Mutations in a nanobody designed against a Burkholderiales DUF6984 domain-containing protein

Target, the DUF6984 domain-containing protein: MRVRSLKDNERALLTALIAGRPRAEELLGSLANVRVEEMNDGGMGGLRFCTSDARPRRLGVQLVEKEFIDSDGVPIMVAVNLDEYGELYELDIWKVDFSSLKRFPSA

Starting nanobody, numbered sequentially along the chain: QVQLQESGGGLVQAGGSLRLSCAASGRTSSITAIGWFRQAPGKEREFVAAISWDTGATKYVDSVKGRFTISRDNSKNTVYLEMNSLKPEDTAVYYCGANFLIIGSGRYYLVPVYWGQGTQVTVSS

The two are predicted to dock like this:
């Protein structure tokens, strides 16, 4: 997987999902310079957030989950998960039939 | 139709490992995804892991990420769940299921169209 910066649509979705949640100000601030890897999820658009110190991390708590509908009518479940330190861990996107996204979710 | 048969359940010590198998037969060309669900006594059934039949993409419930691995062998029409670092709270009847619908809201209402009969996994402390 290749490490990269957030795309504009990804930043917009994350901003909308994180807004109003616990520690939103801190988490939104971290989006400015965050690096991500695309998950090997068959084109569903999931992201893993990278840390600069490369310390081992594991899933902690789910910050938020929201349902969307893709342009082909198939439900998409989107979650923002934090690691055990409370930092952004992943944007988890699950289109329930496992087909690739037709349109990236927008809030 | 699609028939699913689980195997590989049993009794294991905490920290141990098991591999579950789900063999599919019948009209397997209609399968889009296969996954595992589990139900502990007195608890609601929960999604565990799923794999796309065509792409191999996977999804896991958060509590098993890093410990369980789902995989497929298309030549045998079989899906495996490798369960490592097992904990007593993993004790449940494990069901394999194929082709998912959502009934209701969110992933808690994920329901496969086809079910296996279940296999017991017991993790002793």
């Amino acid at each position: 997987m290749r490490v990269r910066s957030l795309k504009d649509n990804e930043r917009a979705l994350l901003t909308a999902l994180i807004a109003g949640r616990p520690r939103a100000e801190e988490l939104l601030g971290s989006l400015a310079n965050v690096r991500v890897e695309e998950m090997n999820d068959g084109g569903m658009g999931g992201l893993r957030f990278c840390t600069s110190d490369a310390r081992p991390r594991r899933l902690g708590v789910q910050l938020v989950e929201k349902e969307f509908i893709d342009s082909d009518g198939v439900p998409i479940m989107v979650a923002v998960n934090l690691d055990e330190y409370g930092e952004l861990y992943e944007l988890d996107i699950w289109k329930v039939d496992f087909s690739s996204l037709k349109r990236f979710p927008s809030a | 139709q699609v028939q699913l048969q689980e195997s590989g359940g049993g009794l294991v010590q905490a920290g141990g490992s098991l591999r579950l198998s789900c063999a599919a037969s019948g009209r397997t060309s209609s399968i889009t995804a296969i996954g595992w669900f589990r139900q502990a006594p007195g608890k609601e059934r929960e999604f565990v892991a799923a794999i796309s039949w065509d792409t191999g993409a996977t999804k896991y419930v958060d509590s098993v990420k890093g410990r369980f691995t789902i995989s497929r062998d298309n030549s045998k029409n079989t899906v495996y769940l490798e369960m490592n670092s097992l904990k007593p709270e993993d004790t449940a009847v494990y069901y394999c299921g194929a082709n998912f619908l959502i009934i209701g809201s969110g992933r808690y209402y994920l329901v496969p169209v086809y079910w296996g009969q279940g296999t017991q996994v017991t993790v002793s402390s």

All structures and binding effects were predicted from computer models of the interface, not measured.

Trial 1. With the starting nanobody as the template, A50I and S52P were predicted to impair binding. Both original CDR2 residues lay against target F98, and the variant could not be placed reliably on the target. A bulkier isoleucine may have crowded this ring, or proline may have distorted the loop.

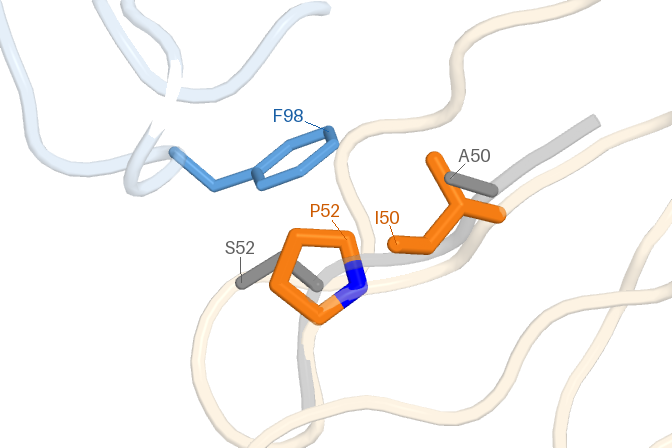
A50I and S52P beside target F98, with old side chains in gray, new ones in orange and target residues in blue. Dashes in these pictures mark polar contacts in a single prediction; a bond that most other predictions lack is treated as absent in the text.

Trial 2. S52I with K59I was expected to reduce affinity. Besides the contact of S52 with target F98, this altered CDR2 residue K59, which lay against target M44, W94 and F98, formed a salt bridge with D92 and hydrogen-bonded to the I93 backbone. No dependable binding mode emerged. Isoleucine could supply neither polar interaction, a plausible cost.

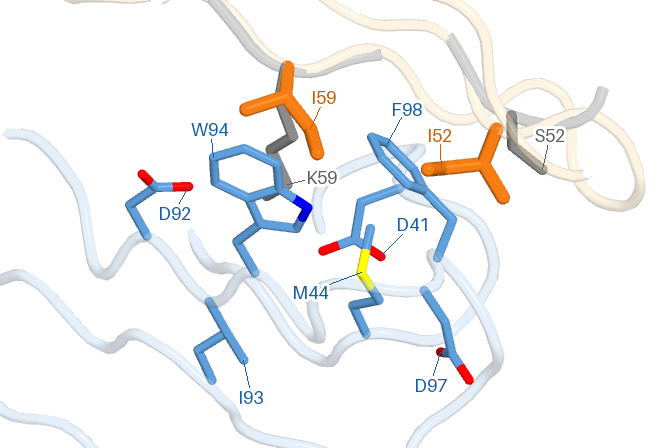
S52I and K59I with target M44, D92, I93, W94 and F98.

Trial 3. The variant carrying T55I and S105A was predicted to bind worse. T55 in CDR2 had only grazed target G42, and S105 in CDR3 had done the same at target E67. Each mutation removed a hydroxyl group, but such marginal contacts did not explain why the variant's placement became uncertain.

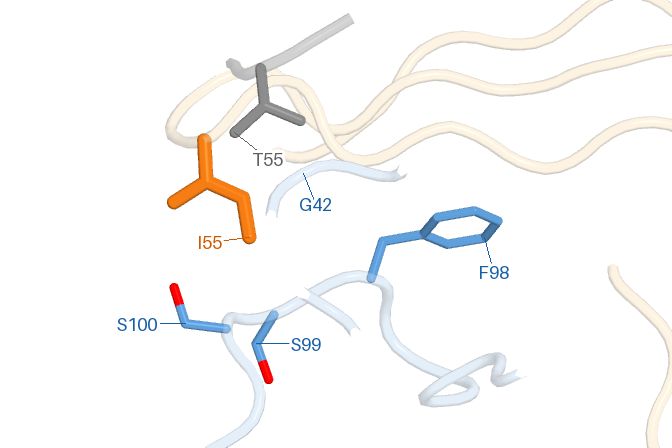
T55I near target G42 and F98.

Trial 4. With K59T and I102G, the modelled interaction got weaker. The complex was too uncertain to assign new contacts. Threonine was uncharged and probably too short to replace the lysine's bonds to target D92 and I93. Glycine removed the CDR3 side chain that had rested on target P75 and V96, and either loss could have mattered.

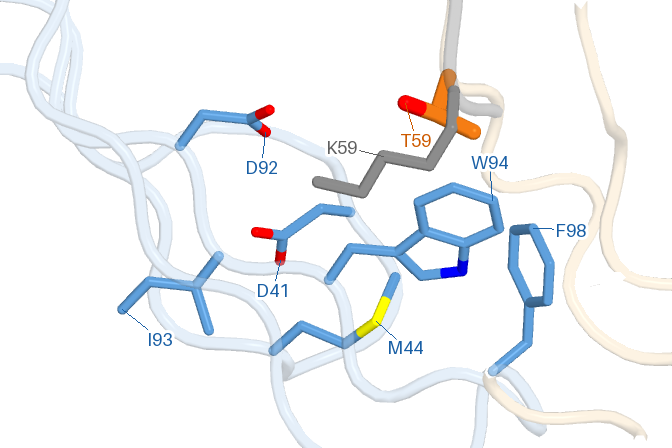
K59T with target M44, D92, I93, W94 and F98.

Trial 5. I102Y and S105D, both in CDR3, were predicted to impair binding. The first put a large ring where isoleucine had met target P75 and V96. The second put a negative charge near target E67, which might have repelled it. Without a reliable model of the complex, neither effect could be confirmed.

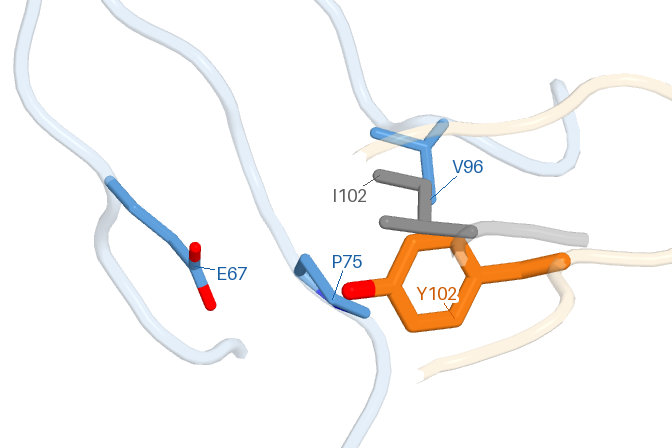
I102Y with target E67, P75 and V96.

Trial 6. Combining A57K and F100A was expected to reduce affinity. A57 in CDR2 had sat against target D41, and F100 in CDR3 against target F98. The variant found no convincing orientation. Although lysine could in principle pair with D41, it needed more room, while alanine gave up a contact between two aromatic rings.

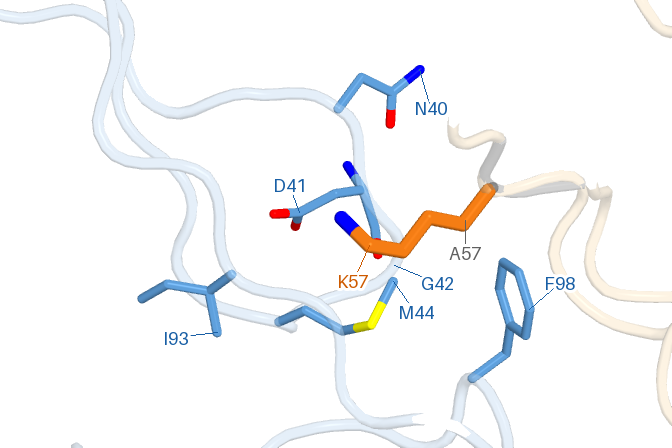
A57K among target D41, G42, M44 and F98.

Trial 7. The nanobody with S52V and I102R was predicted to bind worse. Valine added branching beside target F98, and arginine brought a long, positive side chain to the nonpolar target residues P75 and V96. The new contacts were unresolved, but a poorer result again accompanied replacement of the small S52.

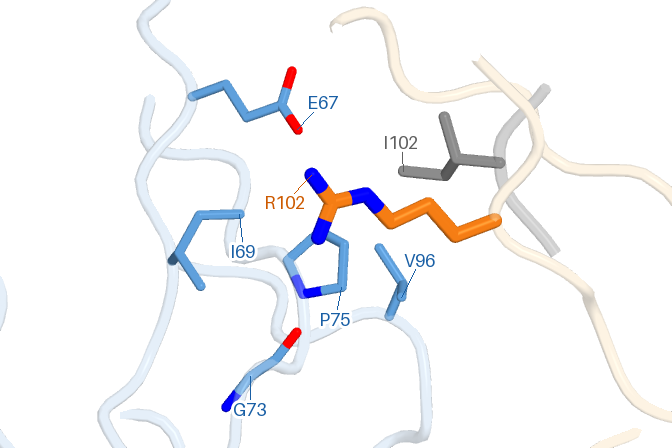
I102R with target E67, P75 and V96.

Trial 8. The modelled interaction got weaker with S52I and G106R. G106 in CDR3 had made only faint contact with target E67 and M77, and arginine may have crowded or restricted the loop. The variant had no trustworthy placement. Because S52I, next to target F98, had also featured in trial 2, it could have accounted for the decline itself.

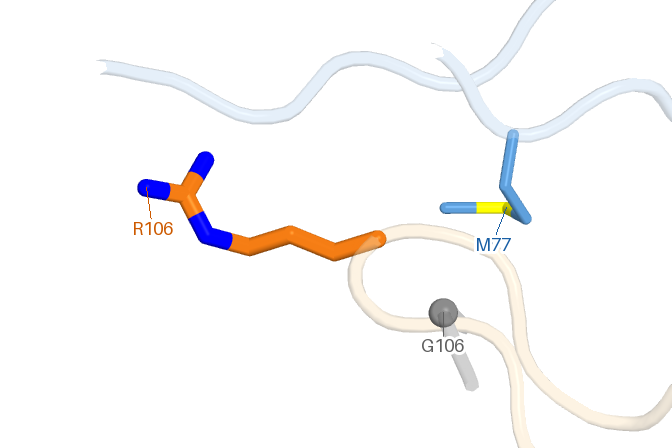
G106R beside target M77.

Trial 9. R107A together with L110M was predicted to impair binding. In the template's CDR3, R107 formed a salt bridge with target D92 and L110 leaned on target W94. The variant's contacts could not be established. Methionine kept a nonpolar side chain of similar size, so losing the arginine's charge and reach seemed the likelier cause.

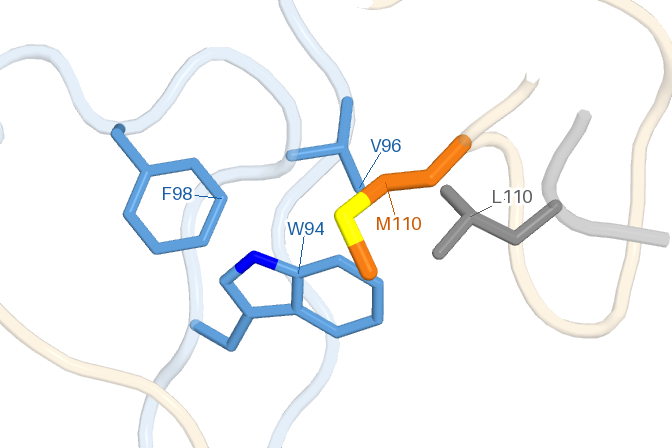
L110M with target W94, V96 and F98.

Trial 10. T55N and I102E were expected to enhance affinity. N55 remained lightly in touch with target G42 and now also brushed F98. E102 kept only a faint contact with target V96, whereas isoleucine had lain against both P75 and V96. Its neighbours took over, with binder F100 meeting target V96 and binder I103 meeting target P75 and I76. The benefit may have come from this resettling of CDR3, though the two mutations were not separated. Both entered the template.

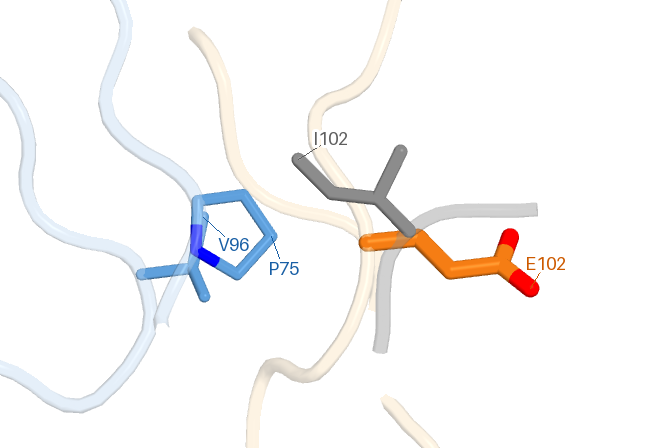
I102E beside target P75 and V96.

Trial 11. Adding T58S and L101Y was predicted to improve binding. Position 58 in CDR2 had no stable target contact before or after. In CDR3, L101 had skimmed target P75 and V96, and Y101 skimmed only V96. The F100 and I103 contacts gained in trial 10 disappeared, and binder E102 approached the like-charged target E67. These contacts did not explain the improvement. Both mutations were carried forward.

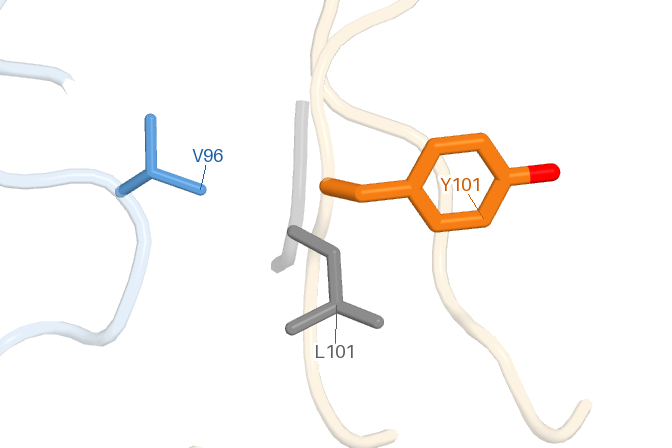
L101Y beside target V96.

Trial 12. T32S with F100A was expected to reduce affinity sharply. T32 in CDR1 had been only marginally in contact with target D97, whereas F100 lay against target F98. No reliable complex was obtained. As in trial 6, removing the phenylalanine ring was a plausible cause, although F100A was never tested alone.

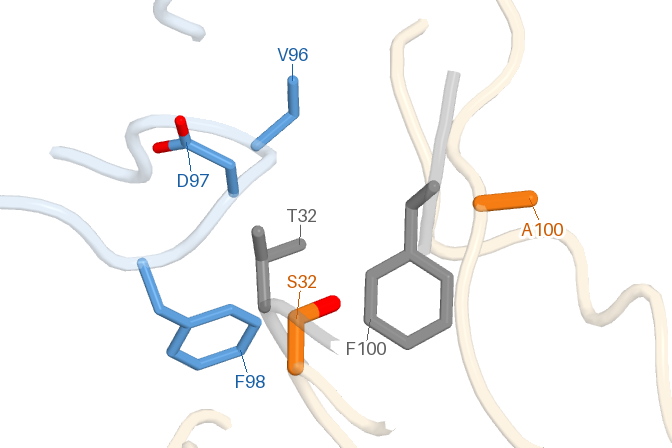
T32S and F100A with target V96, D97 and F98.

Trial 13. With I103W and S105P in CDR3, the modelled interaction got stronger. I103 had no persistent target contact in the template, but W103 spread across target P75, M77, W94, K95 and V96. P105 lost the serine's faint contact with target M77. Binder F100 regained target V96 and binder E102 no longer lay close to target E67, while binder L110 lost its contact with target W94. The broad indole ring appeared well suited to this largely nonpolar surface, though proline may also have helped by stiffening the loop. The pair joined the template.

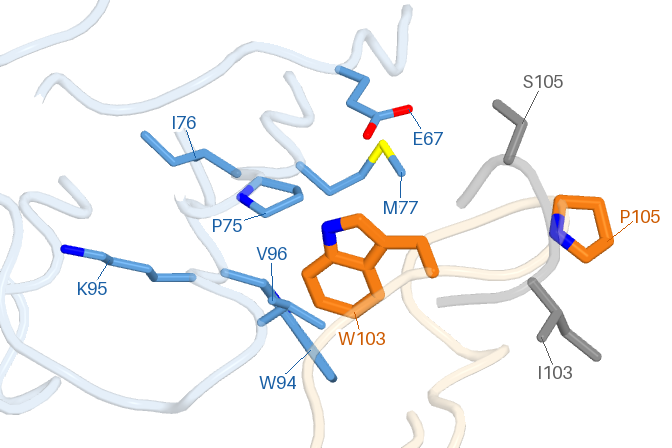
I103W and S105P with target P75, M77, W94, K95 and V96.

Trial 14. The variant with T32N and S52Y was predicted to bind much worse. T32 still only grazed target D97, but S52 in this template both lay against target F98 and hydrogen-bonded to its backbone. The variant's position on the target was uncertain. Tyrosine probably could not fit the space or reproduce that bond, consistent with the results for proline, isoleucine and valine here, although a cost from T32N remained possible.

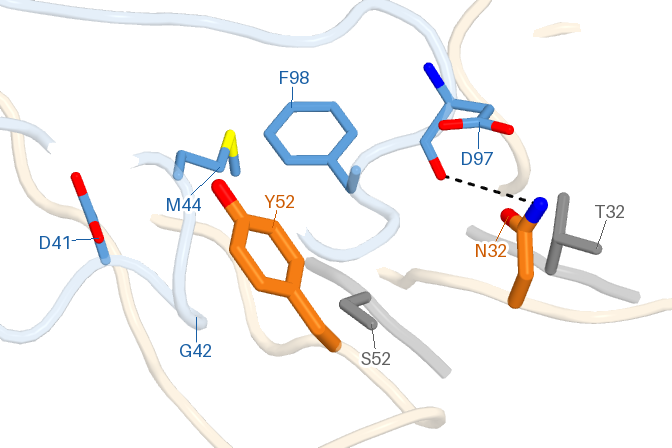
T32N and S52Y with target D41, M44, D97 and F98.

Trial 15. K59L and R107F were predicted to impair binding severely. K59 had retained its original contacts, including the salt bridge with target D92. R107 by now formed salt bridges with target E65 and D92, a hydrogen bond with Q62 and a backbone hydrogen bond with E65, and lay along E65, M77, A79 and W94. No credible binding mode remained. The two nonpolar replacements left target D92 without either positive partner, which probably outweighed any packing they offered.

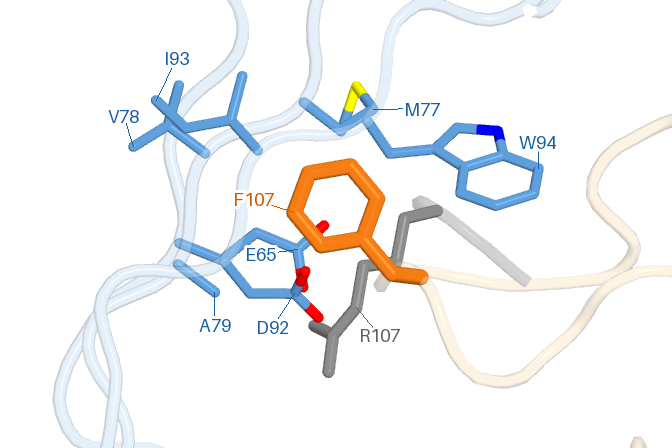
R107F with target E65, M77, A79, D92 and W94.

Trial 16. E102I and G104P in CDR3 were expected to reduce affinity greatly. The restored isoleucine met target P75, M77 and V96, where glutamate had only brushed V96, and position 104 had no lasting target contact in either design. The nanobody shifted, bringing its Y108 onto target M77 and its L110 onto target W94. However, binder W103 lost target M77 and W94, and binder F100 lost target V96. Isoleucine may have competed with W103 for this surface, or proline may have prevented a loop shape that glycine allowed. The template was left unchanged.

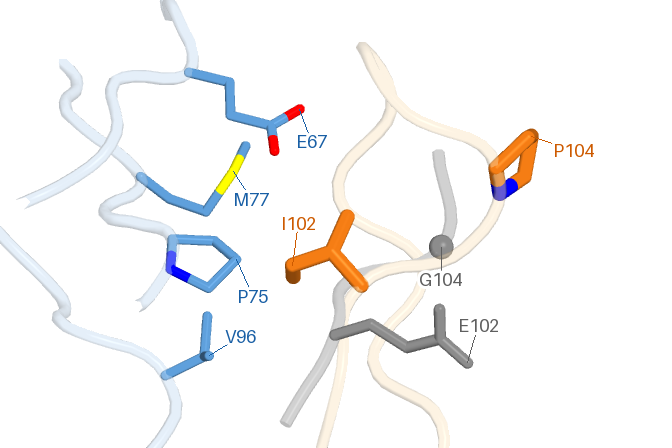
E102I and G104P with target E67, P75, M77 and V96.

The best design was the template from trial 13, carrying T55N, T58S, L101Y, I102E, I103W and S105P. It was predicted to bind far better than the starting nanobody, with moderate confidence in the modelled interface.

Final sequence: QVQLQESGGGLVQAGGSLRLSCAASGRTSSITAIGWFRQAPGKEREFVAAISWDNGASKYVDSVKGRFTISRDNSKNTVYLEMNSLKPEDTAVYYCGANFYEWGPGRYYLVPVYWGQGTQVTVSS

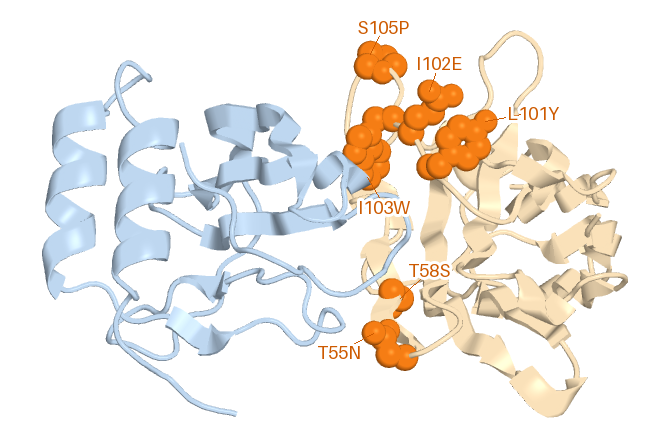
The final complex, with the target in pale blue, the nanobody in pale orange and side chains that differ from the start as orange spheres.

Because every trial paired two mutations, the preferences of individual positions remained inferences. Around target F98, the predictions favored small binder residues at A33, A50 and S52, with the serine hydroxyl available to the target backbone, and an aromatic F100 against target F98 and V96. At the edge, binder A57 met target D41 and the polar N55 hydrogen-bonded to the backbone of target G42.

They also favored long, positive side chains at K59 and R107, which shared target D92 and lay against target W94, with R107 also reaching target E65. A large aromatic W103 covered the target surface formed by P75, M77 and W94 to V96. Binder Y108 and framework F47 added contacts with target W94, binder L110 met target V96, and framework D62 met target L59.

The predictions argued against enlarging A50 or S52, removing the F100 ring, or replacing K59 or R107 with uncharged residues. They gave no support to extra nonpolar contact at position 102 when it came at the expense of W103, and favored E102 with G104 over the isoleucine and proline pair.